Mutating a minibinder against a bacterial alpha-2-macroglobulin MG10 domain

The starting design was a 78-residue helical minibinder, modelled against a bacterial alpha-2-macroglobulin MG10 domain-containing protein.

Target: MSSNLSLSRTFLTEDGMNLPVSSVKQGETFWCLFSVNNLTEFNIEEVALSQVLPAGWEIENVRLMEEGYPAWSRNYKLGAEEYVDLRDDRANWFMDLRRGQQADFLLKLNAVTVGDFRLTAAEVSAMYNDRFKARVAGRDVSVRER

Starting binder: METRSPRERLLEELIEALERAMSLLREFAPEGDETLRELVEEFEEKFEEFLESGGEEESFRKLKKILRKIRRELRRRR

Predicted complex (target, then binder):
């Protein structure tokens, strides 16, 4: 398969540093950074990115105003989404991607319930053309008492 | 198999996202803002057409145009 879209998922501390999520402390606030690249020569329309979250984490909605993003977020190519759908247990972004475009997305998270959980795959696809897709495999995560 | 493809799952997420957006826009379209109310009504009409089509791409593109107009108007009201 030729490359068409790429997707990465990185977790960051409140200061923007790499965070290993195999074990996080209850009460910890952190970020998930998604990066999507259109590696093709074509503009791709109607792209969706989706992540279902583990039950031990909660999404914090910071999209209402720009003041909710940290200063280090200026290093990333935010704002490509046409629409963001934040629910209790998942986040969805919808966008068009110009040829060669990289788009970045940040999700603010809180570790709230102690336990062992499965972070499922992140998926990106053109909703009307299944040639253009990518995923990041799921992984185990845990929330531990402080 | 009966497993839905990633594309099919994401399209269902889109439909749910649009329903939620419509609900929120009804709340934020104040009685005195005629321009925004007309756009929200147009969105609702085209959303019903989109659902009746089974989520057809052309119908979604019409919705995208309306959503872009609504987004632009919301920015002007900040």
């Amino acid at each position: 398969m030729s490359s068409n879209l790429s997707l990465s998922r990185t977790f960051l501390t409140e200061d923007g540093m790499n965070l290993p999520v195999s074990s996080v402390k209850q009460g910890e606030t952190f970020w998930c950074l998604f990066s999507v690249n259109n590696l093709t020569e074509f503009n791709i329309e109607e792209v969706a990115l989706s992540q279902v979250l583990p039950a031990g984490w909660e999404i914090e909605n910071v999209r209402l105003m720009e003041e909710g993003y940290p200063a280090w977020s200026r290093n990333y190519k935010l704002g490509a989404e046409e629409y963001v759908d934040l629910r209790d247990d998942r986040a969805n972004w919808f966008m068009d991607l110009r040829r060669g475009q990289q788009a970045d997305f940040l999700l603010k998270l809180n570790a709230v319930t102690v336990g062992d959980f499965r972070l499922t795959a992140a998926e990106v696809s053109a909703m009307y053309n299944d040639r253009f897709k990518a995923r990041v495999a799921g992984r185990d995560v845990s929330v531990r008492e402080r | 198999m009966e497993t839905r493809s990633p594309r099919e799952r994401l399209l269902e997420e889109l439909i749910e996202a649009l329903e939620r957006a419509m609900s929120l826009l009804r709340e934020f379209a104040p009685e005195g803002d005629e321009t925004l109310r007309e756009l929200v009504e147009e969105f609702e009409e085209k959303f019903e057409e989109f659902l009746e089509s089974g989520g057809e791409e052309e119908s979604f593109r019409k919705l995208k145009k309306i959503l872009r107009k609504i987004r632009r108007e919301l920015r002007r009201r900040r």

Binder helix 1 lay across the target's strands, with L10, L14 and A17 packed against them and E13, E16 and R20 reaching target D85, R87 and R90. Helix 3 met the target's Y128 loop and acidic E45, E46, E82 and D96. All structures and binding changes here were computed, not measured. Each mutant was built on, and compared with, the best design so far, the incumbent.

1. The model suggested that L10P+E57F+F60N severely hindered recognition of the target. No reliable pose emerged to show new contacts. Binder L10 had rested on target A48, S50 and S125, and E57 and F60 on Y128. Proline may have disrupted helix 1, though any of the three could have contributed.

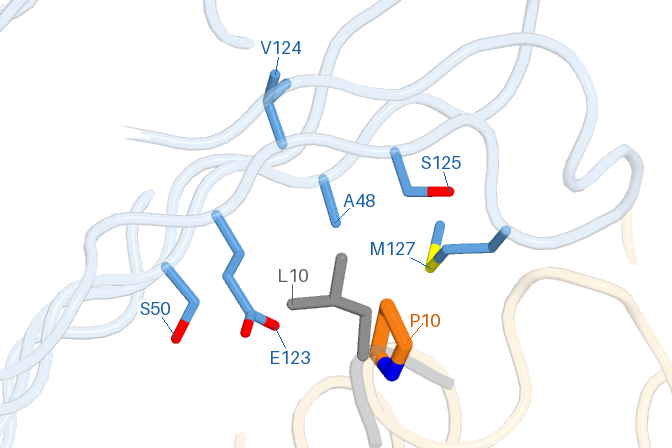
L10P, overlaid on the earlier pose near target A48, S50 and S125, with the old side chain gray, the new one orange and target residues blue. Here and below, any dashes link polar atoms that lie close in one sampled model; the text goes by what most predictions agree on, which may be fewer bonds.

2. With L10Q+L24V+R61K, predicted engagement was preserved. Binder Q10 hydrogen-bonded to target S50, S125 and the A48 and E123 backbones, perhaps compensating for burying a polar group. K61 kept the salt bridge to target E45 but lost E46, and position 24 had no stable contact either way. The incumbent stayed.

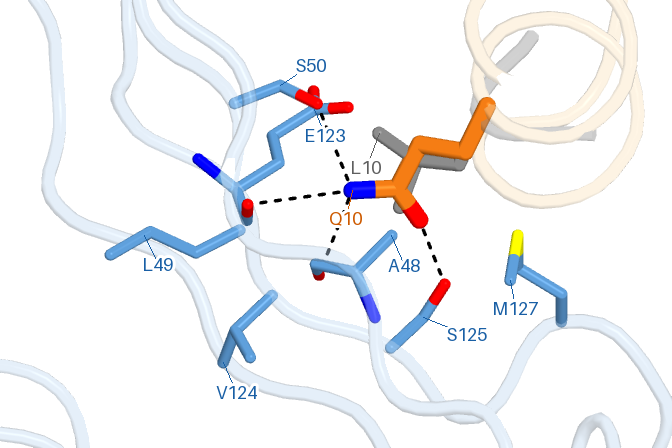
L10Q with target A48, S50, E123 and S125.

3. As for E13R, it weakened predicted affinity. Binder E13 had formed salt bridges with target R87 and R90 and a hydrogen bond with N92. Arginine still leaned on N92 but lost those bonds and put a positive charge beside R90, a likely reason for the drop.

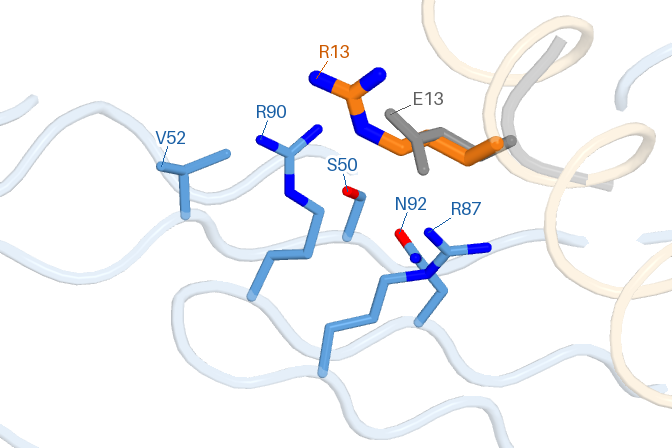
E13R with target R87, R90 and N92.

4. P6A+R7G+E13I left computed binding level with the incumbent, which was retained. Binder I13 merely packed against target N92, without the salt bridges. G7 gave up arginine's contacts with target M127 and Y128 but made a backbone hydrogen bond to D130, while position 6 only grazed the target. A level result can conceal opposing effects.

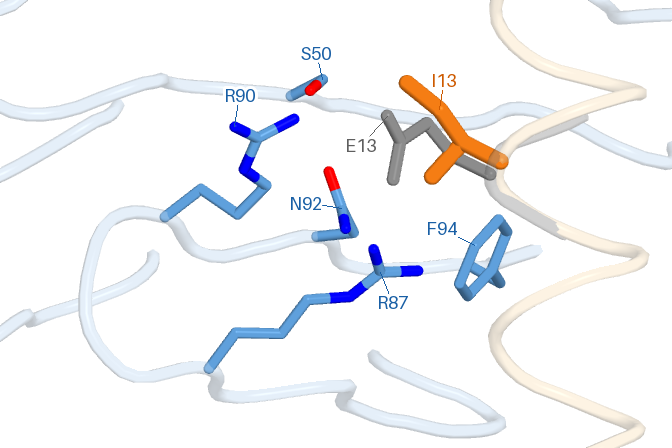
E13I with target R87, R90 and N92.

5. Between E16D+E57F+F60Y and the incumbent, the better predicted binder was the incumbent. Binder D16 kept its salt bridge to target R87 but lost the packing there. F57 and Y60 both lay against target E46 and Y128. Crowding those rings beside a carboxylate may have been unfavorable, but the contacts offered no clear explanation.

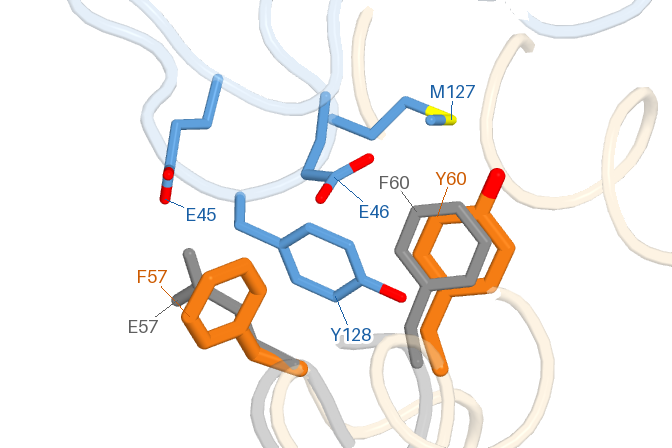
E57F+F60Y with target E45, E46 and Y128.

6. With E13K+F60M+R68A made, predicted binding fell sharply, and the model found no trustworthy pose. The mutations reversed the charge facing target R87 and R90, removed the ring against Y128, and deleted the salt bridges to E82 and D96. The losses may have compounded.

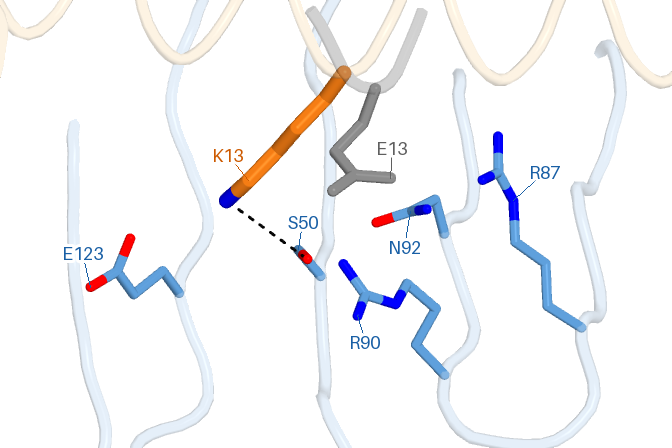
E13K with target R87, R90 and N92.

7. The model indicated that R4L+L14V+E57K hindered recognition. Binder V14 still touched target F94 and M127, but valine is shorter and less suited to helices than leucine. K57 lay on target Y128 without bridging to E46, and position 4 made no lasting contact. Binder R7 also lost its packing on the M127 loop, so the cause remained uncertain.

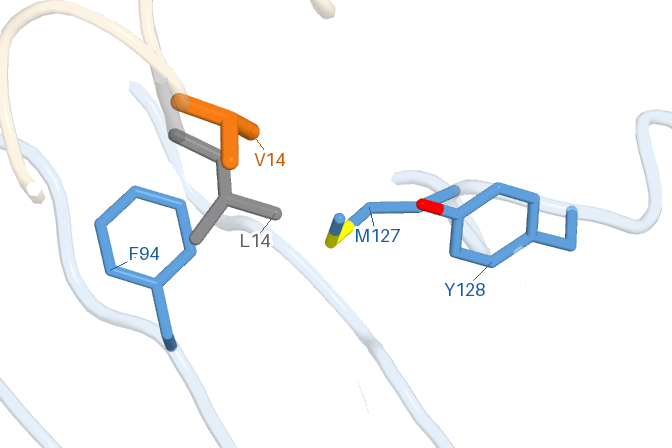
L14V with target F94, M127 and Y128.

8. When the binder took on E56Q, expected engagement was unchanged. This loop position only brushed target Y128 as either residue, so its charge apparently mattered little. The mutation was not kept.

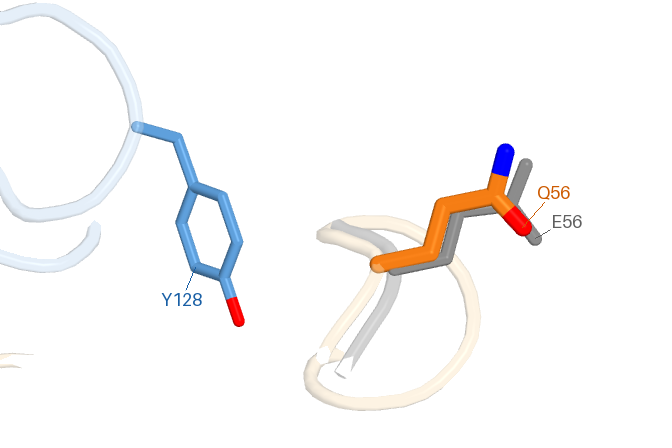
E56Q with target Y128.

9. E13R+A17P+E57Q reduced predicted affinity, and the pose moved. Binder R13 hydrogen-bonded to target S50 and S125 in place of the old R87 and R90 bridges. P17, a likely strain in mid-helix, lost contact with target Y83, while Q57 gained a hydrogen bond to E46. E13R had already been unfavorable alone, so proline need not explain the result.

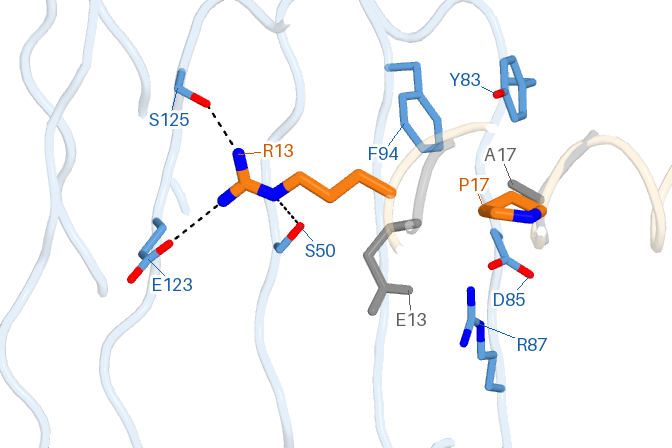
E13R+A17P with target S50, Y83, R87, F94 and S125.

10. R7G on the binder raised computed binding, making this the new incumbent. R7 had hydrogen-bonded to the target M127 backbone and packed against M127, Y128 and D130, whereas glycine only skimmed that loop. Lost contacts do not explain a gain, but the bulky arginine may have fitted awkwardly. This benefit might also have offset E13I in mutant 4.

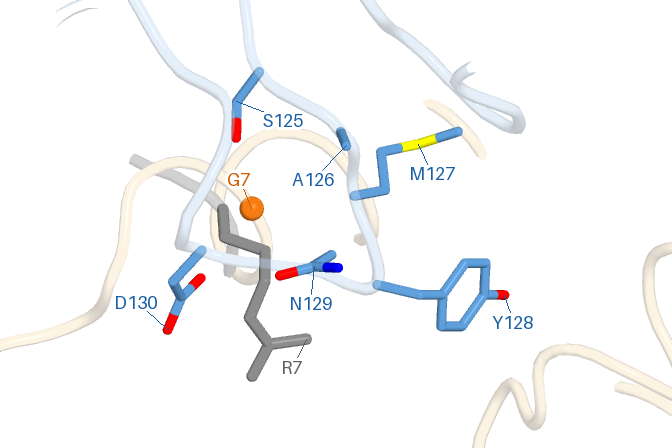
R7G with target S125, A126, M127 and D130.

11. Of E16D and the incumbent, neither was predicted to bind better, so E16 stayed. The shorter aspartate lost its packing against target R87 but held the salt bridge, which suggested that either acid would serve. It also pointed toward the aromatic mutations as the trouble in mutant 5.

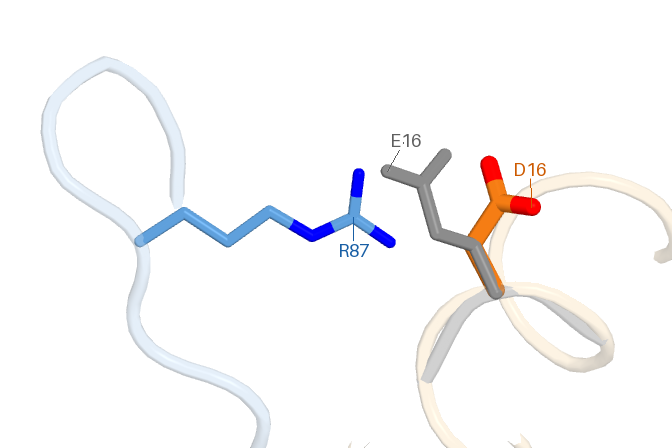
E16D with target R87.

12. With P6A+L11R+E57R added, predicted binding went up, and all three were carried forward. Binder E57 had sat near target E45 and E46, acid against acid; R57 formed a salt bridge with E46 and still packed on Y128. R11 retained leucine's packing on target M127 and Y128 and added a hydrogen bond to the M127 backbone. A6 eased off target K133, and the G7 backbone bonded to D130. Charge matching was a plausible contributor, but none of the three was tested alone.

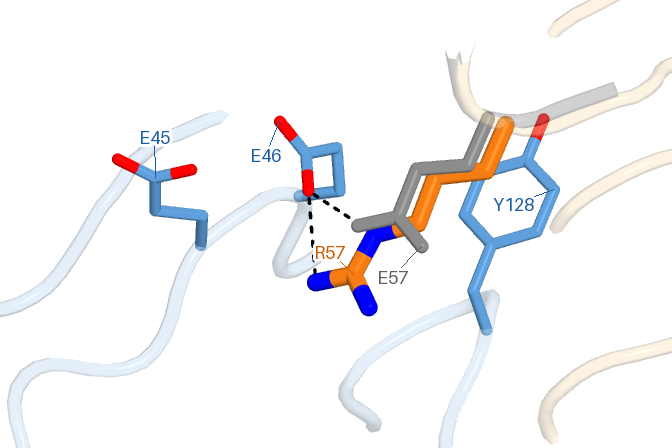
E57R with target E45, E46 and Y128.

13. The model suggested that S5T did not affect recognition. Both hydroxyls hydrogen-bonded to target D130 from the binder's N-terminal loop. Threonine added some packing there without evident benefit, and serine remained.

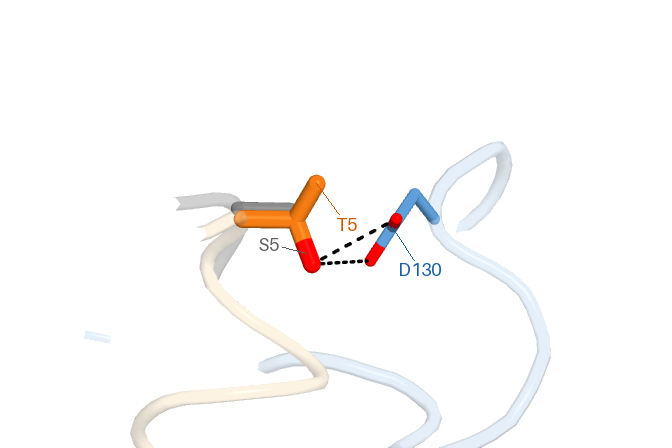
S5T with target D130.

14. When the binder took on E13I, predicted engagement was impaired. Isoleucine packed on target N92 but could neither hydrogen-bond to it nor pair with R87 and R90. Farther along the helix, binder E16, R20 and A21 lost contacts too. Together with E13R, this suggested that the carboxylate helped seat helix 1.

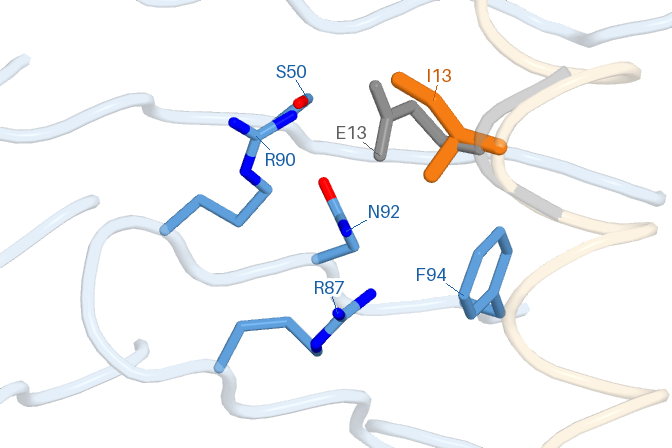
E13I with target R87, R90 and N92.

15. As for R71Q, it left predicted affinity about where it was. On helix 3, glutamine kept arginine's hydrogen bond to the target E82 backbone but lost the salt bridge. Binder R68 also paired with E82, perhaps making a second bridge dispensable. The incumbent stood.

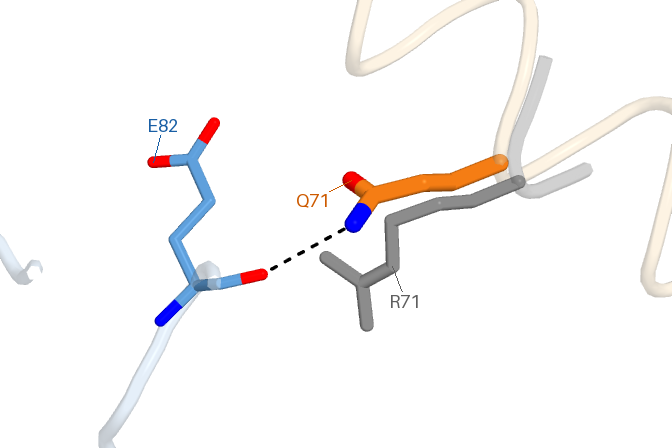
R71Q with target E82.

16. L10W put computed binding below the incumbent's. Tryptophan extended leucine's packing to target L49, S50 and E123 and hydrogen-bonded to S125. However, binder S5 and G7 lost their bonds to target D130, and R11 lost its bond to M127. The large ring probably wedged the start of the helix away from that loop.

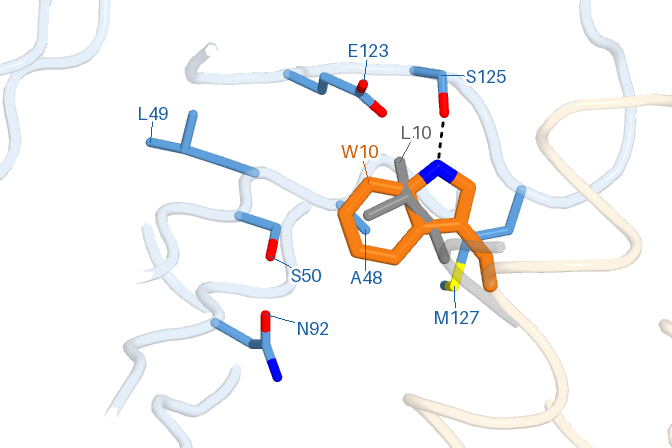
L10W with target A48, L49, S50, E123, S125 and M127.

17. Between S5T+L14V+R57K and the incumbent, the predictions favored the incumbent. Binder T5 kept its bond to target D130, and V14 still met F94 and M127, but K57 lost the E46 salt bridge. Since S5T alone had been neutral, suspicion fell on V14 and K57. They had also appeared together in mutant 7, so their effects could not be separated.

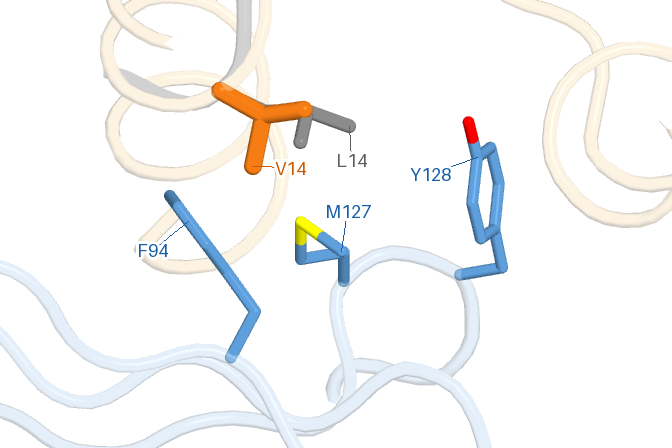
L14V with target F94, M127 and Y128.

The best design overall was mutant 12, carrying P6A+R7G+L11R+E57R. It was predicted to bind far better than the start, with a confidently modelled interface.

Final binder: METRSAGERLREELIEALERAMSLLREFAPEGDETLRELVEEFEEKFEEFLESGGERESFRKLKKILRKIRRELRRRR

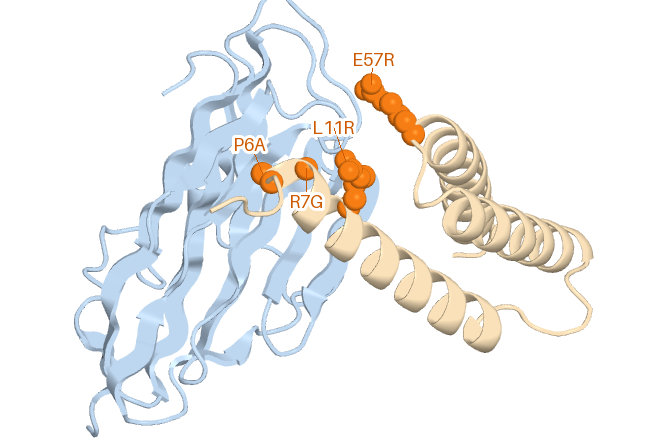
The final complex, target pale blue and binder pale orange, with side chains that differ from the start as orange spheres.

For this target, the predictions favored an acid at binder position 13, facing target R87, R90 and N92, and glycine over arginine at 7, beside the M127 loop. Position 10 suited a medium side chain, leucine or apparently glutamine, and either acid worked at 16. On less direct evidence, they favored L14 and A17 against target F94, F60 against Y128, and R11 reaching the M127 backbone. Helix 3 met the acidic patch with R57, R61, K64 and R68, while positions 5, 56 and 71 tolerated conservative changes.

The predictions argued against a basic or hydrophobic residue at 13 and tryptophan at 10. Prolines within the body of helix 1 and the pairing of V14 with K57 also fared poorly, though only in combined mutants. Fit and charge matching appeared to matter more than simply adding contacts.